The target was a BLUF domain-containing protein from Hymenobacter, and the binder was a 119-residue nanobody, numbered here sequentially rather than by an antibody scheme. All structures and changes in binding were computed, and none was checked by measurement.

Target sequence: MSYHCIVFVSTATIEFGEAELLKLLTQAWALHQEHGITGMMAYSNGRFLQVLEGSQAAVQSVYNNIAADLRHGKLEKLADGPVPHREFAEWHMGFATPPGSRVQLPGFLPLVNLPAAGQIRQLLHDFLALSEEPVR

Starting nanobody: QVQLQESGGGLVQAGGSLRLSCAASGISISGAILAWYRQTPGKQRERIAIIIASFLPKYVDSVKGRFTISRDDAKNTMYLQMNSLIPEDTAVYYCNLRKYRGAPGEEFWGRGTQVTVSS

The predicted pose of the binder on its target:
């Protein structure tokens, strides 16, 4: 028995402050609980990184819905395929926060508290903690 | 058979520049996460630059503003432009390619190329 996983990046078309991110997380959590999706997201410099895990049909359906959301564009998949287990089984969705973040919102997690290990944890660290060119 | 081959290393004076290349064969770099690592004797290999997707380069602070990672998918090659080199940049540089087609993801390493920066 296996699950399906999509990992992707995208570019926001609007500014997301902490209140907007919490609203987004709350909406995502409710939908993902209904469809058996687990995962994690991160937001940095106007860009999202998202991990979706679940049945193939559910993950594809939720991904298609997210891809149609006008609050972001320029989506690029980093992974789309079978996985032997969920990395974020206890999280219908959460927000990973950068090292040293002082955010104290429900569902926002520092990198050190993430349940994922290895490659996905390293990817989230790279996305959140390393320097990049300014978004244009 | 997947192979990553670095080139462009060598000896350079402090303040100088080098461009490292990493040519991939047996696998396409398209859709991959590409990175450069370096290692000095007695230390763990450290990731210094990564390009997430086709458009999102990231750097550690010690090389930010001096090094630029890039990719040319048509040539199946990634690059590291290193400017304003200092003796502390002396290391073996390795390219790294990861593809997540499923889990566990595939990861490949080059054999490394020596960069030596003299004062």
């Amino acid at each position: 028995m296996s699950y399906h996983c999509i990992v992707f990046v995208s570019t926001a078309t609007i500014e997301f402050g902490e209140a907007e991110l919490l609203k987004l997380l709350t909406q995502a959590w409710a939908l993902h609980q209904e469809h058996g999706i687990t995962g994690m997201m991160a937001y940095s410099n106007g860009r999202f990184l998202q991990v979706l895990e679940g049945s193939q049909a559910a993950v594809q359906s939720v991904y298609n819905n997210i891809a149609a959301d006008l609050r972001h564009g320029k989506l690029e998949k980093l992974a789309d395929g079978p996985v032997p287990h969920r990395e974020f089984a206890e999280w219908h969705m959460g927000f990973a926060t950068p090292p040293g973040s002082r955010v104290q919102l429900p569902g926002f997690l520092p990198l050190v508290n993430l349940p994922a290990a290895g490659q996905i944890r390293q990817l989230l660290h790279d996305f959140l903690a390393l320097s990049e060119e300014p978004v244009r | 058979q997947v192979q990553l081959q670095e080139s462009g290393g060598g000896l350079v004076q402090a303040g100088g520049s080098l461009r490292l290349s990493c040519a991939a064969s047996g696998i396409s770099i398209s859709g991959a996460i590409l990175a450069w690592y370096r290692q000095t004797p007695g230390k763990q290999r450290e990731r210094i630059a990564i390009i997430i997707a086709s458009f999102l380069p990231k750097y550690v602070d010690s090389v930010k503003g001096r090094f630029t990672i890039s990719r040319d998918d048509a040539k199946n090659t990634m690059y590291l432009q290193m400017n304003s080199l200092i003796p502390e940049d002396t290391a073996v540089y390795y390219c790294n390619l990861r593809k997540y087609r499923g889990a566990p993801g595939e990861e490949f390493w080059g054999r490394g190329t020596q960069v030596t920066v003299s004062s």

The site on the target combined strands bearing Val9, Arg47 and Glu76 to Val83 with a helix running from Gln119 to Leu128 and the loop beyond it.

The first step was Phe55→Asp/Tyr59→His/Gly105→Ala. In CDR2, Phe55 had packed against target Val9, Arg47 and Glu76, and Tyr59 had shared a backbone hydrogen bond with Ser131; Gly105 in CDR3 had grazed Gln119. Introducing these replacements raised predicted affinity, and the variant became the working design. Asp55 formed a salt bridge with target Arg47, though near the like-charged Glu76, while His59 hydrogen-bonded to Glu133 and the Ala105 backbone to Gln119. Any of these could have contributed.

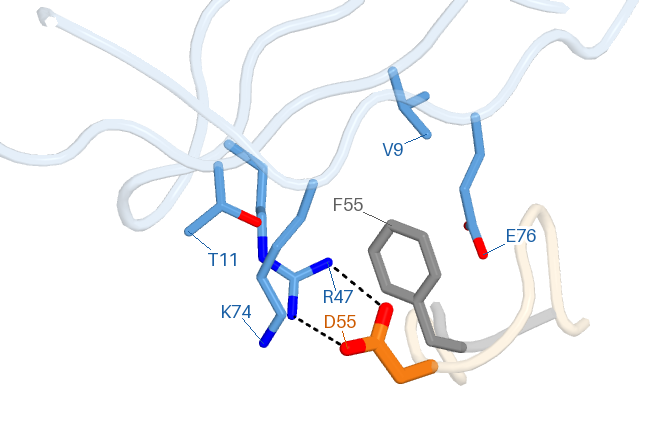
Phe55→Asp beside target Val9, Arg47, Lys74 and Glu76, with the old side chain gray, the new one orange and target residues blue. These views use one predicted model apiece and draw its polar contacts as dashes; the text goes by what most predictions agree on, which may be fewer bonds.

Next came Ala53→Leu/Pro104→Gly, in CDR2 and CDR3. Ala53 had only brushed target Val9 and Glu76, and Pro104 had brushed Gln119. Relative to the working design, the variant was predicted to bind far worse. It could not be placed reliably on the target, perhaps because leucine crowded the strands or glycine loosened CDR3.

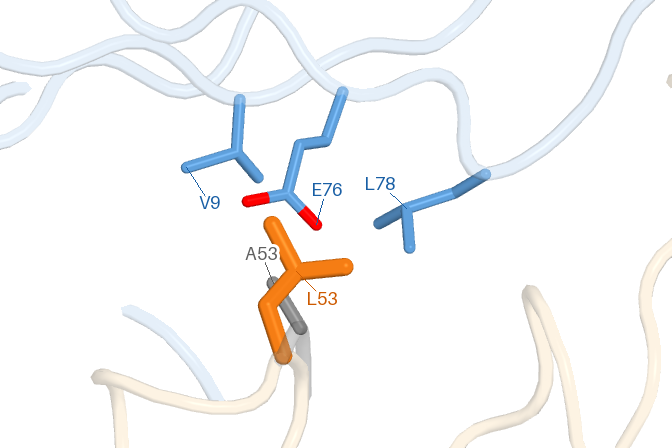
Ala53→Leu beside target Val9, Glu76 and Leu78.

In Ile50→Asp/Tyr100→Leu/Ala103→Leu, CDR2 residue Ile50 had rested on target Asp126. In CDR3, Tyr100 had packed against Ala79, Gln119, Ile120 and Leu123 and hydrogen-bonded to the Gln119 backbone, while Ala103 had skimmed Pro82 to Pro84. Predicted binding fell sharply. No dependable pose emerged; a carboxylate facing Asp126 and the missing aromatic ring were both plausible causes.

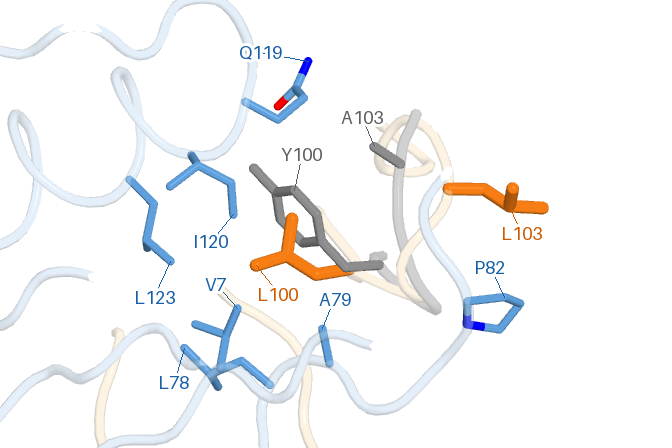
Tyr100→Leu and Ala103→Leu with target Leu78, Ala79, Pro82, Gln119, Ile120 and Leu123.

Ile50→Leu/Ser54→Pro altered the same contact with target Asp126, along with a CDR2 serine whose backbone and side chain had hydrogen-bonded to Glu76. The binder bearing this pair underperformed the working design in the prediction. Leu50 still packed on Asp126, but Pro54 hardly reached Glu76. Proline has neither an amide hydrogen nor a hydroxyl, so the lost bonds were the likelier cause.

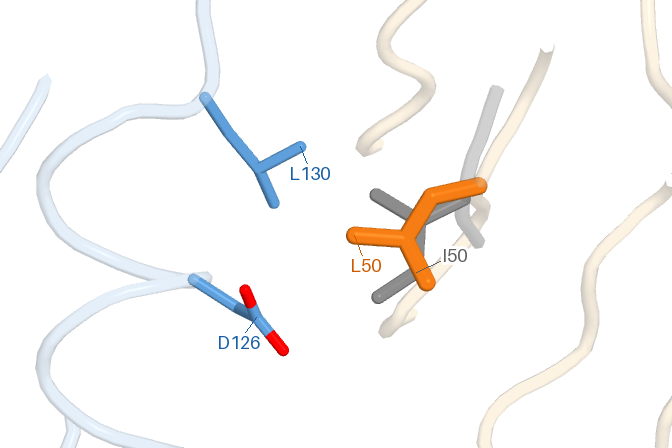
Ile50→Leu beside target Asp126 and Leu130.

Pro57→Thr/Pro104→Ile replaced prolines at the edge of the interface, near target Glu132 and Glu133 in CDR2 and near Gln119 in CDR3. The pair was predicted to enhance affinity and was carried forward. Both new residues remained marginal, although binder Ala53 now packed on Glu76 and Ala105 on Gln119. The gain may have come from the loops settling differently.

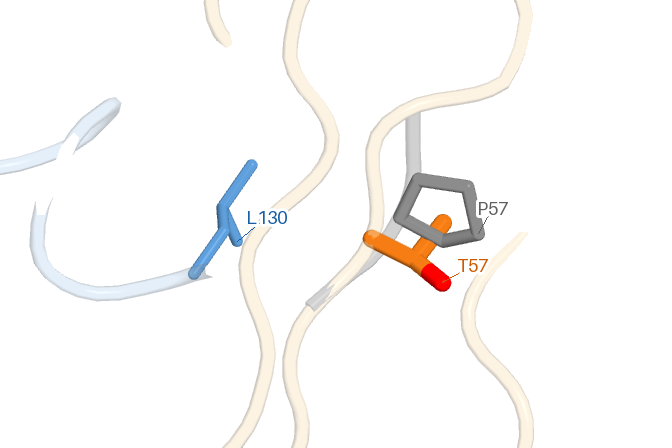
Pro57→Thr beside target Leu130.

Before Lys58→Ala/Arg98→Tyr, Lys58 in CDR2 had hydrogen-bonded to the backbone of target Ala129 and packed along that loop, and Arg98 in CDR3 had formed a salt bridge with Asp126. Modelling indicated greatly diminished binding. Ala58 touched only Leu130, and Tyr98 lay against Gln119. Losing both positive charges beside an acidic stretch of the target probably mattered.

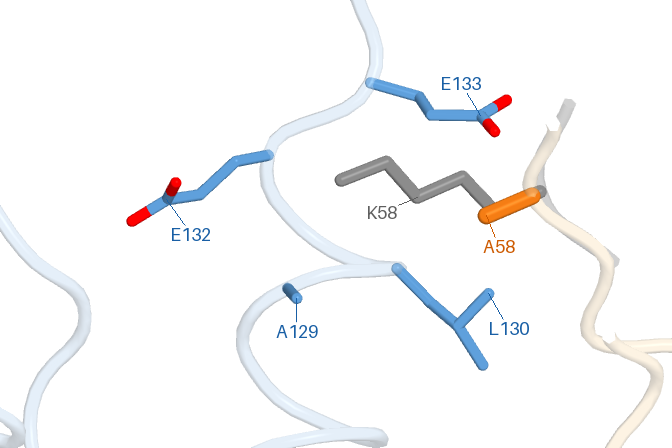
Lys58→Ala with target Ala129, Leu130, Glu132 and Glu133.

Ile33→Leu/Leu56→His involved a CDR1 residue packed on target Leu123 and a CDR2 residue packed on Val9, Arg47 and Phe127. Introducing them left predicted affinity about the same, and the working design was retained. The pose shifted, with Leu33 still on Leu123 and His56 contacting Ser44, Arg47 and Phe127. A new hydrogen bond from His56 to the Phe127 backbone may have offset contacts lost elsewhere.

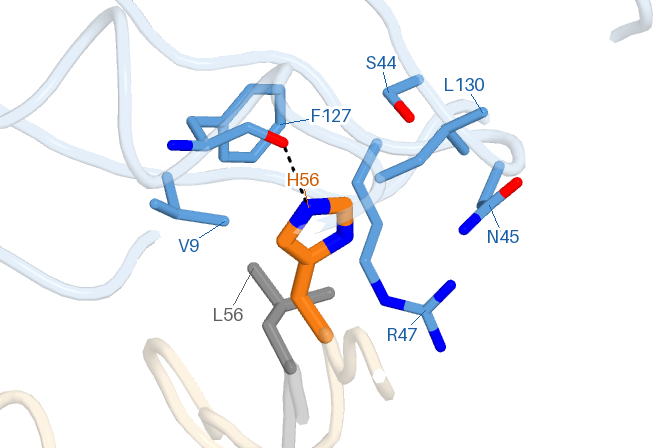
Leu56→His with target Val9, Ser44, Arg47 and Phe127.

Arg98→Ser/Tyr100→Ser changed the CDR3 residues that had engaged target Asp126 and the patch formed by Gln119, Ile120 and Leu123. Against the working design, predicted binding was much weaker. Ser98 made no lasting contact and Ser100 reached only Ala79, suggesting that serine was too short to span the gap to the helix.

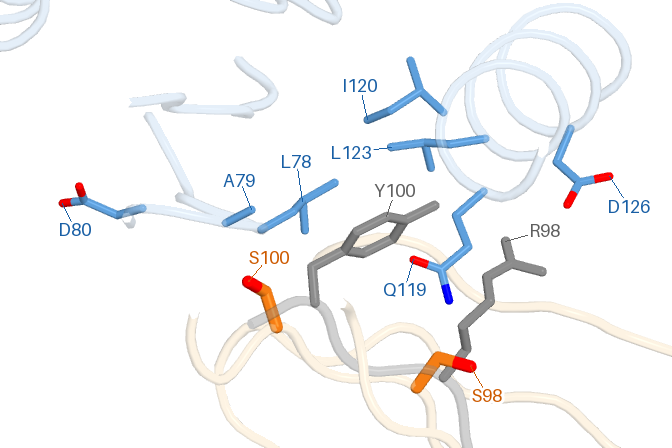
Arg98→Ser and Tyr100→Ser with target Ala79, Gln119, Ile120, Leu123 and Asp126.

In Gly31→Arg/Leu56→Ile, the CDR1 glycine had lain at the fringe of target Lys77 and Leu78, and Leu56 had sat on Val9, Arg47 and Phe127. Predicted binding rose, and this became the working design. Arg31 stayed peripheral and Ile56 kept the same partners, so the contacts did not explain the gain.

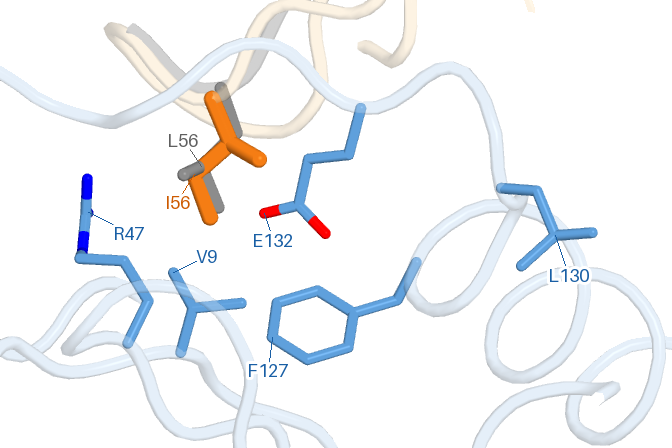
Leu56→Ile with target Val9, Arg47 and Phe127.

Arg31→Glu/Tyr100→Phe reversed that peripheral charge and removed the hydroxyl from the ring lying between target Leu78 and Leu123. The resulting binder was predicted to perform like the working design, which was kept. Glu31 remained marginal. Phe100 lost the hydrogen bond to Gln119 and the Leu123 contact but still packed on Leu78, Ala79, Gln119 and Ile120, suggesting that the ring mattered more than its hydroxyl.

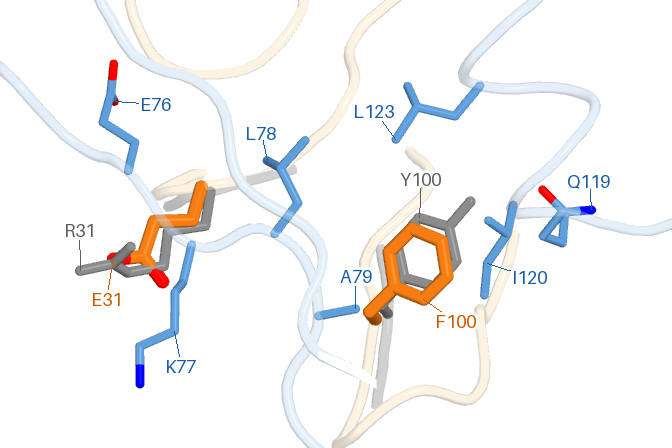
Arg31→Glu and Tyr100→Phe with target Lys77, Leu78, Ala79, Gln119, Ile120 and Leu123.

Ala53→Arg/Asp55→Gln/Thr57→His lay wholly in CDR2. Ala53 had packed on target Glu76, Asp55 had by now bridged both Arg47 and Lys74, and Thr57 had grazed Glu133. The combination was classed as reducing predicted affinity. Arg53 hydrogen-bonded to the Lys77 backbone, Gln55 to Arg47, Lys74 and Glu76, and His57 to the Glu133 backbone. These bonds apparently did not repay the lost salt bridges and the lost packing of binder Ile56 on Phe127.

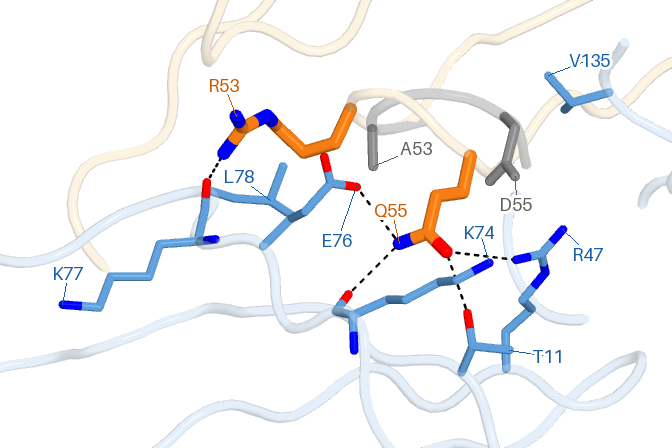
Ala53→Arg and Asp55→Gln with target Arg47, Lys74, Glu76, Lys77 and Leu78.

For Ile52→Val/Lys58→Arg, CDR2 residue Ile52 had packed on target Asp126 and Phe127, while Lys58 had packed on Phe127 and hydrogen-bonded to its backbone. The calculation estimated weaker binding. Arg58 kept the hydrogen bond and packed on Leu130 instead, whereas Val52 scarcely met the target. Even this slightly shorter side chain may have left the pocket underfilled.

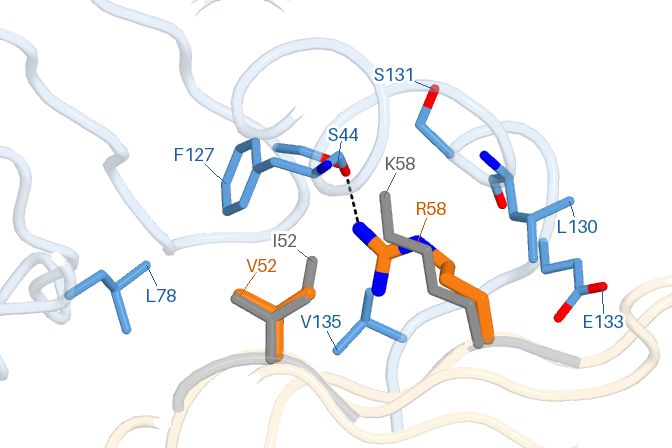
Ile52→Val and Lys58→Arg with target Leu78, Phe127 and Leu130.

Ile50→Arg/Asp55→Phe/Tyr100→His touched the packing on target Asp126, the salt bridges to Arg47 and Lys74, and the aromatic contact with the helix. Introducing all three lowered predicted affinity greatly. No credible complex was obtained. Arginine might have paired with Asp126, but its bulk, the lost acid or the smaller, more polar ring could each have been responsible for the decline.

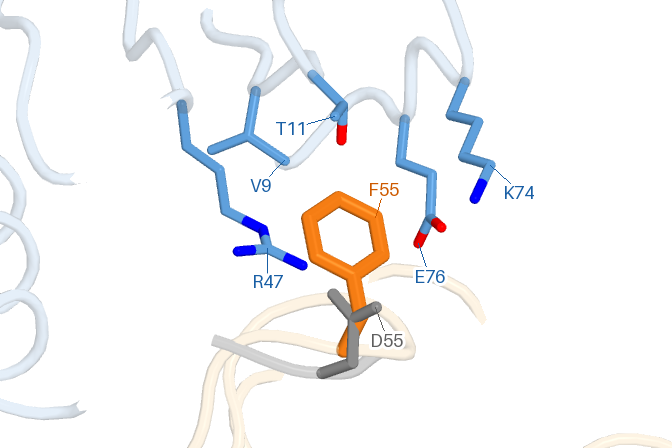
Asp55→Phe with target Val9, Arg47, Lys74 and Glu76.

Ile52→Glu/Arg98→Thr replaced two neighbors of target Asp126, one packed against it and Phe127, the other salt-bridged to it. Compared with the working design, the variant was expected to bind far worse. Its pose was unresolved, plausibly because an acid had been placed near Asp126 just as a countercharge was removed.

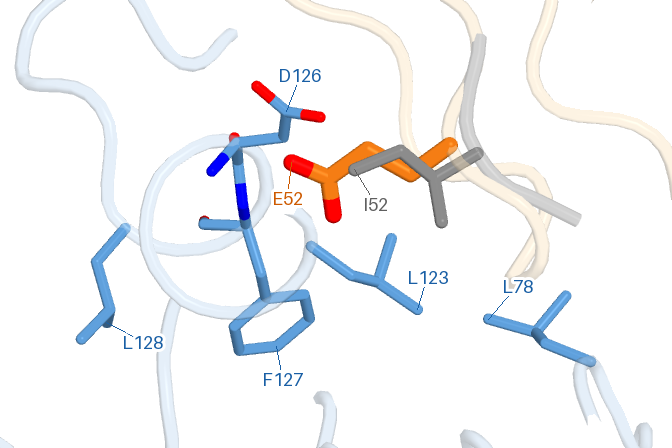
Ile52→Glu, with the variant laid onto the earlier design's pose, beside target Leu78, Leu123, Asp126 and Phe127.

In Ala53→Ile/Thr57→Leu, the alanine had rested on target Glu76 and the threonine had just reached Glu133. Predicted binding dropped steeply. Ile53 packed on Val9 and Leu78 instead, and Leu57 had no stable partner. These contacts hardly explained so large a loss, although every enlargement at position 53 had accompanied a decline.

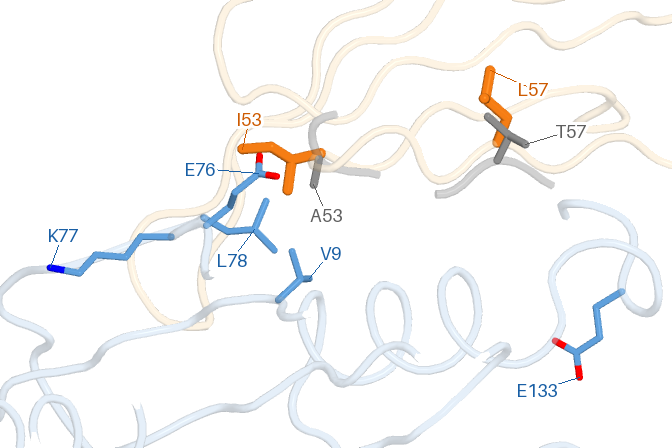
Ala53→Ile and Thr57→Leu with target Val9, Glu76, Leu78 and Glu133.

Ile52→Thr/Thr57→Arg again changed the residue on target Asp126 and Phe127, together with the one near Glu133. This binder fell far short of the working design in the prediction. No binding mode could be assigned with confidence. Threonine, being smaller and more polar than isoleucine, probably suited Phe127 poorly, though Arg57 may have shared the blame.

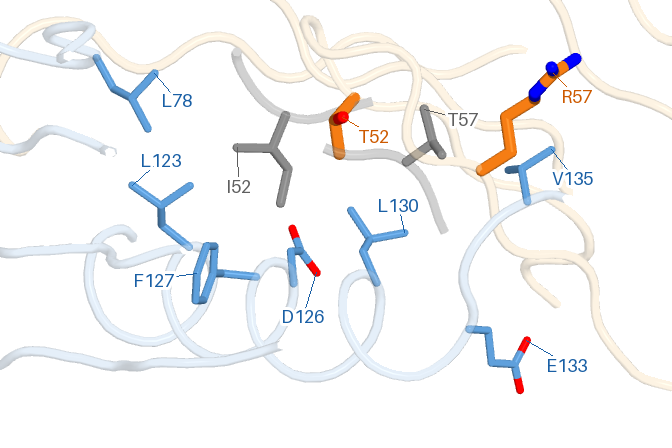
Ile52→Thr and Thr57→Arg with target Leu123, Asp126, Phe127 and Glu133.

Ile52→Asn/Thr57→Tyr/Gly102→Thr combined those two positions with a CDR3 glycine that had shared a backbone hydrogen bond with target Asp80. The set was predicted to be strongly affinity-reducing. The placement was again uncertain. A polar amide beside Phe127 was one possible cause, and distortion of the backbone at position 102 was another.

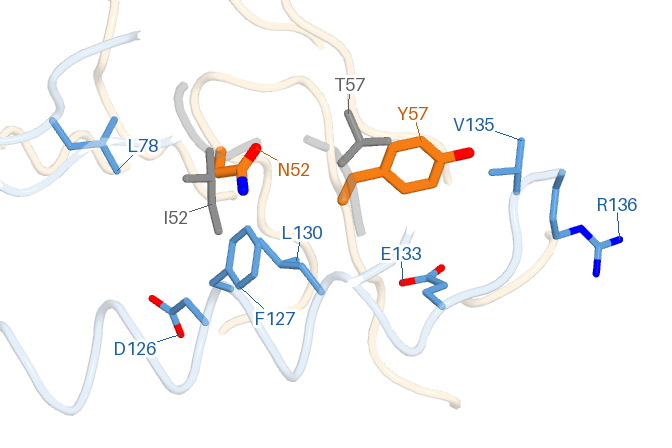
Ile52→Asn and Thr57→Tyr with target Asp126, Phe127, Leu130 and Glu133.

The best design overall therefore carried Gly31→Arg/Phe55→Asp/Leu56→Ile/Pro57→Thr/Tyr59→His/Pro104→Ile/Gly105→Ala. It was predicted to bind far better than the starting nanobody, with moderate confidence in the interface.

Final nanobody: QVQLQESGGGLVQAGGSLRLSCAASGISISRAILAWYRQTPGKQRERIAIIIASDITKHVDSVKGRFTISRDDAKNTMYLQMNSLIPEDTAVYYCNLRKYRGAIAEEFWGRGTQVTVSS

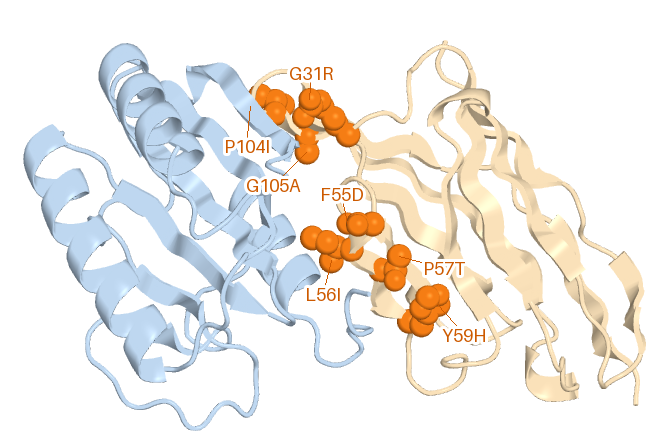
The final complex, with the target pale blue, the binder pale orange and side chains that differ from the start as orange spheres.

Because replacements were always tested together, preferences at single positions remained inferences. Against the target's helix, the predictions favored an aromatic ring, tyrosine or phenylalanine, at binder position 100, isoleucine at 52 to cover target Phe127, and an aliphatic residue at 50. They also favored positive charge from binder Arg98 and framework Arg47 facing target Asp126, with Lys58 reaching the Phe127 backbone. Against the strands, they favored Asp55 facing target Arg47 and Lys74, Ser54 bonding to Glu76, and Ile56 packed between Val9 and Phe127. Binder positions 31 and 33 appeared tolerant. The predictions argued against acids near target Asp126, smaller or polar residues at binder position 52, proline at 54, bulky residues at 53 or 57, and loss of Arg98 or the six-membered ring at 100.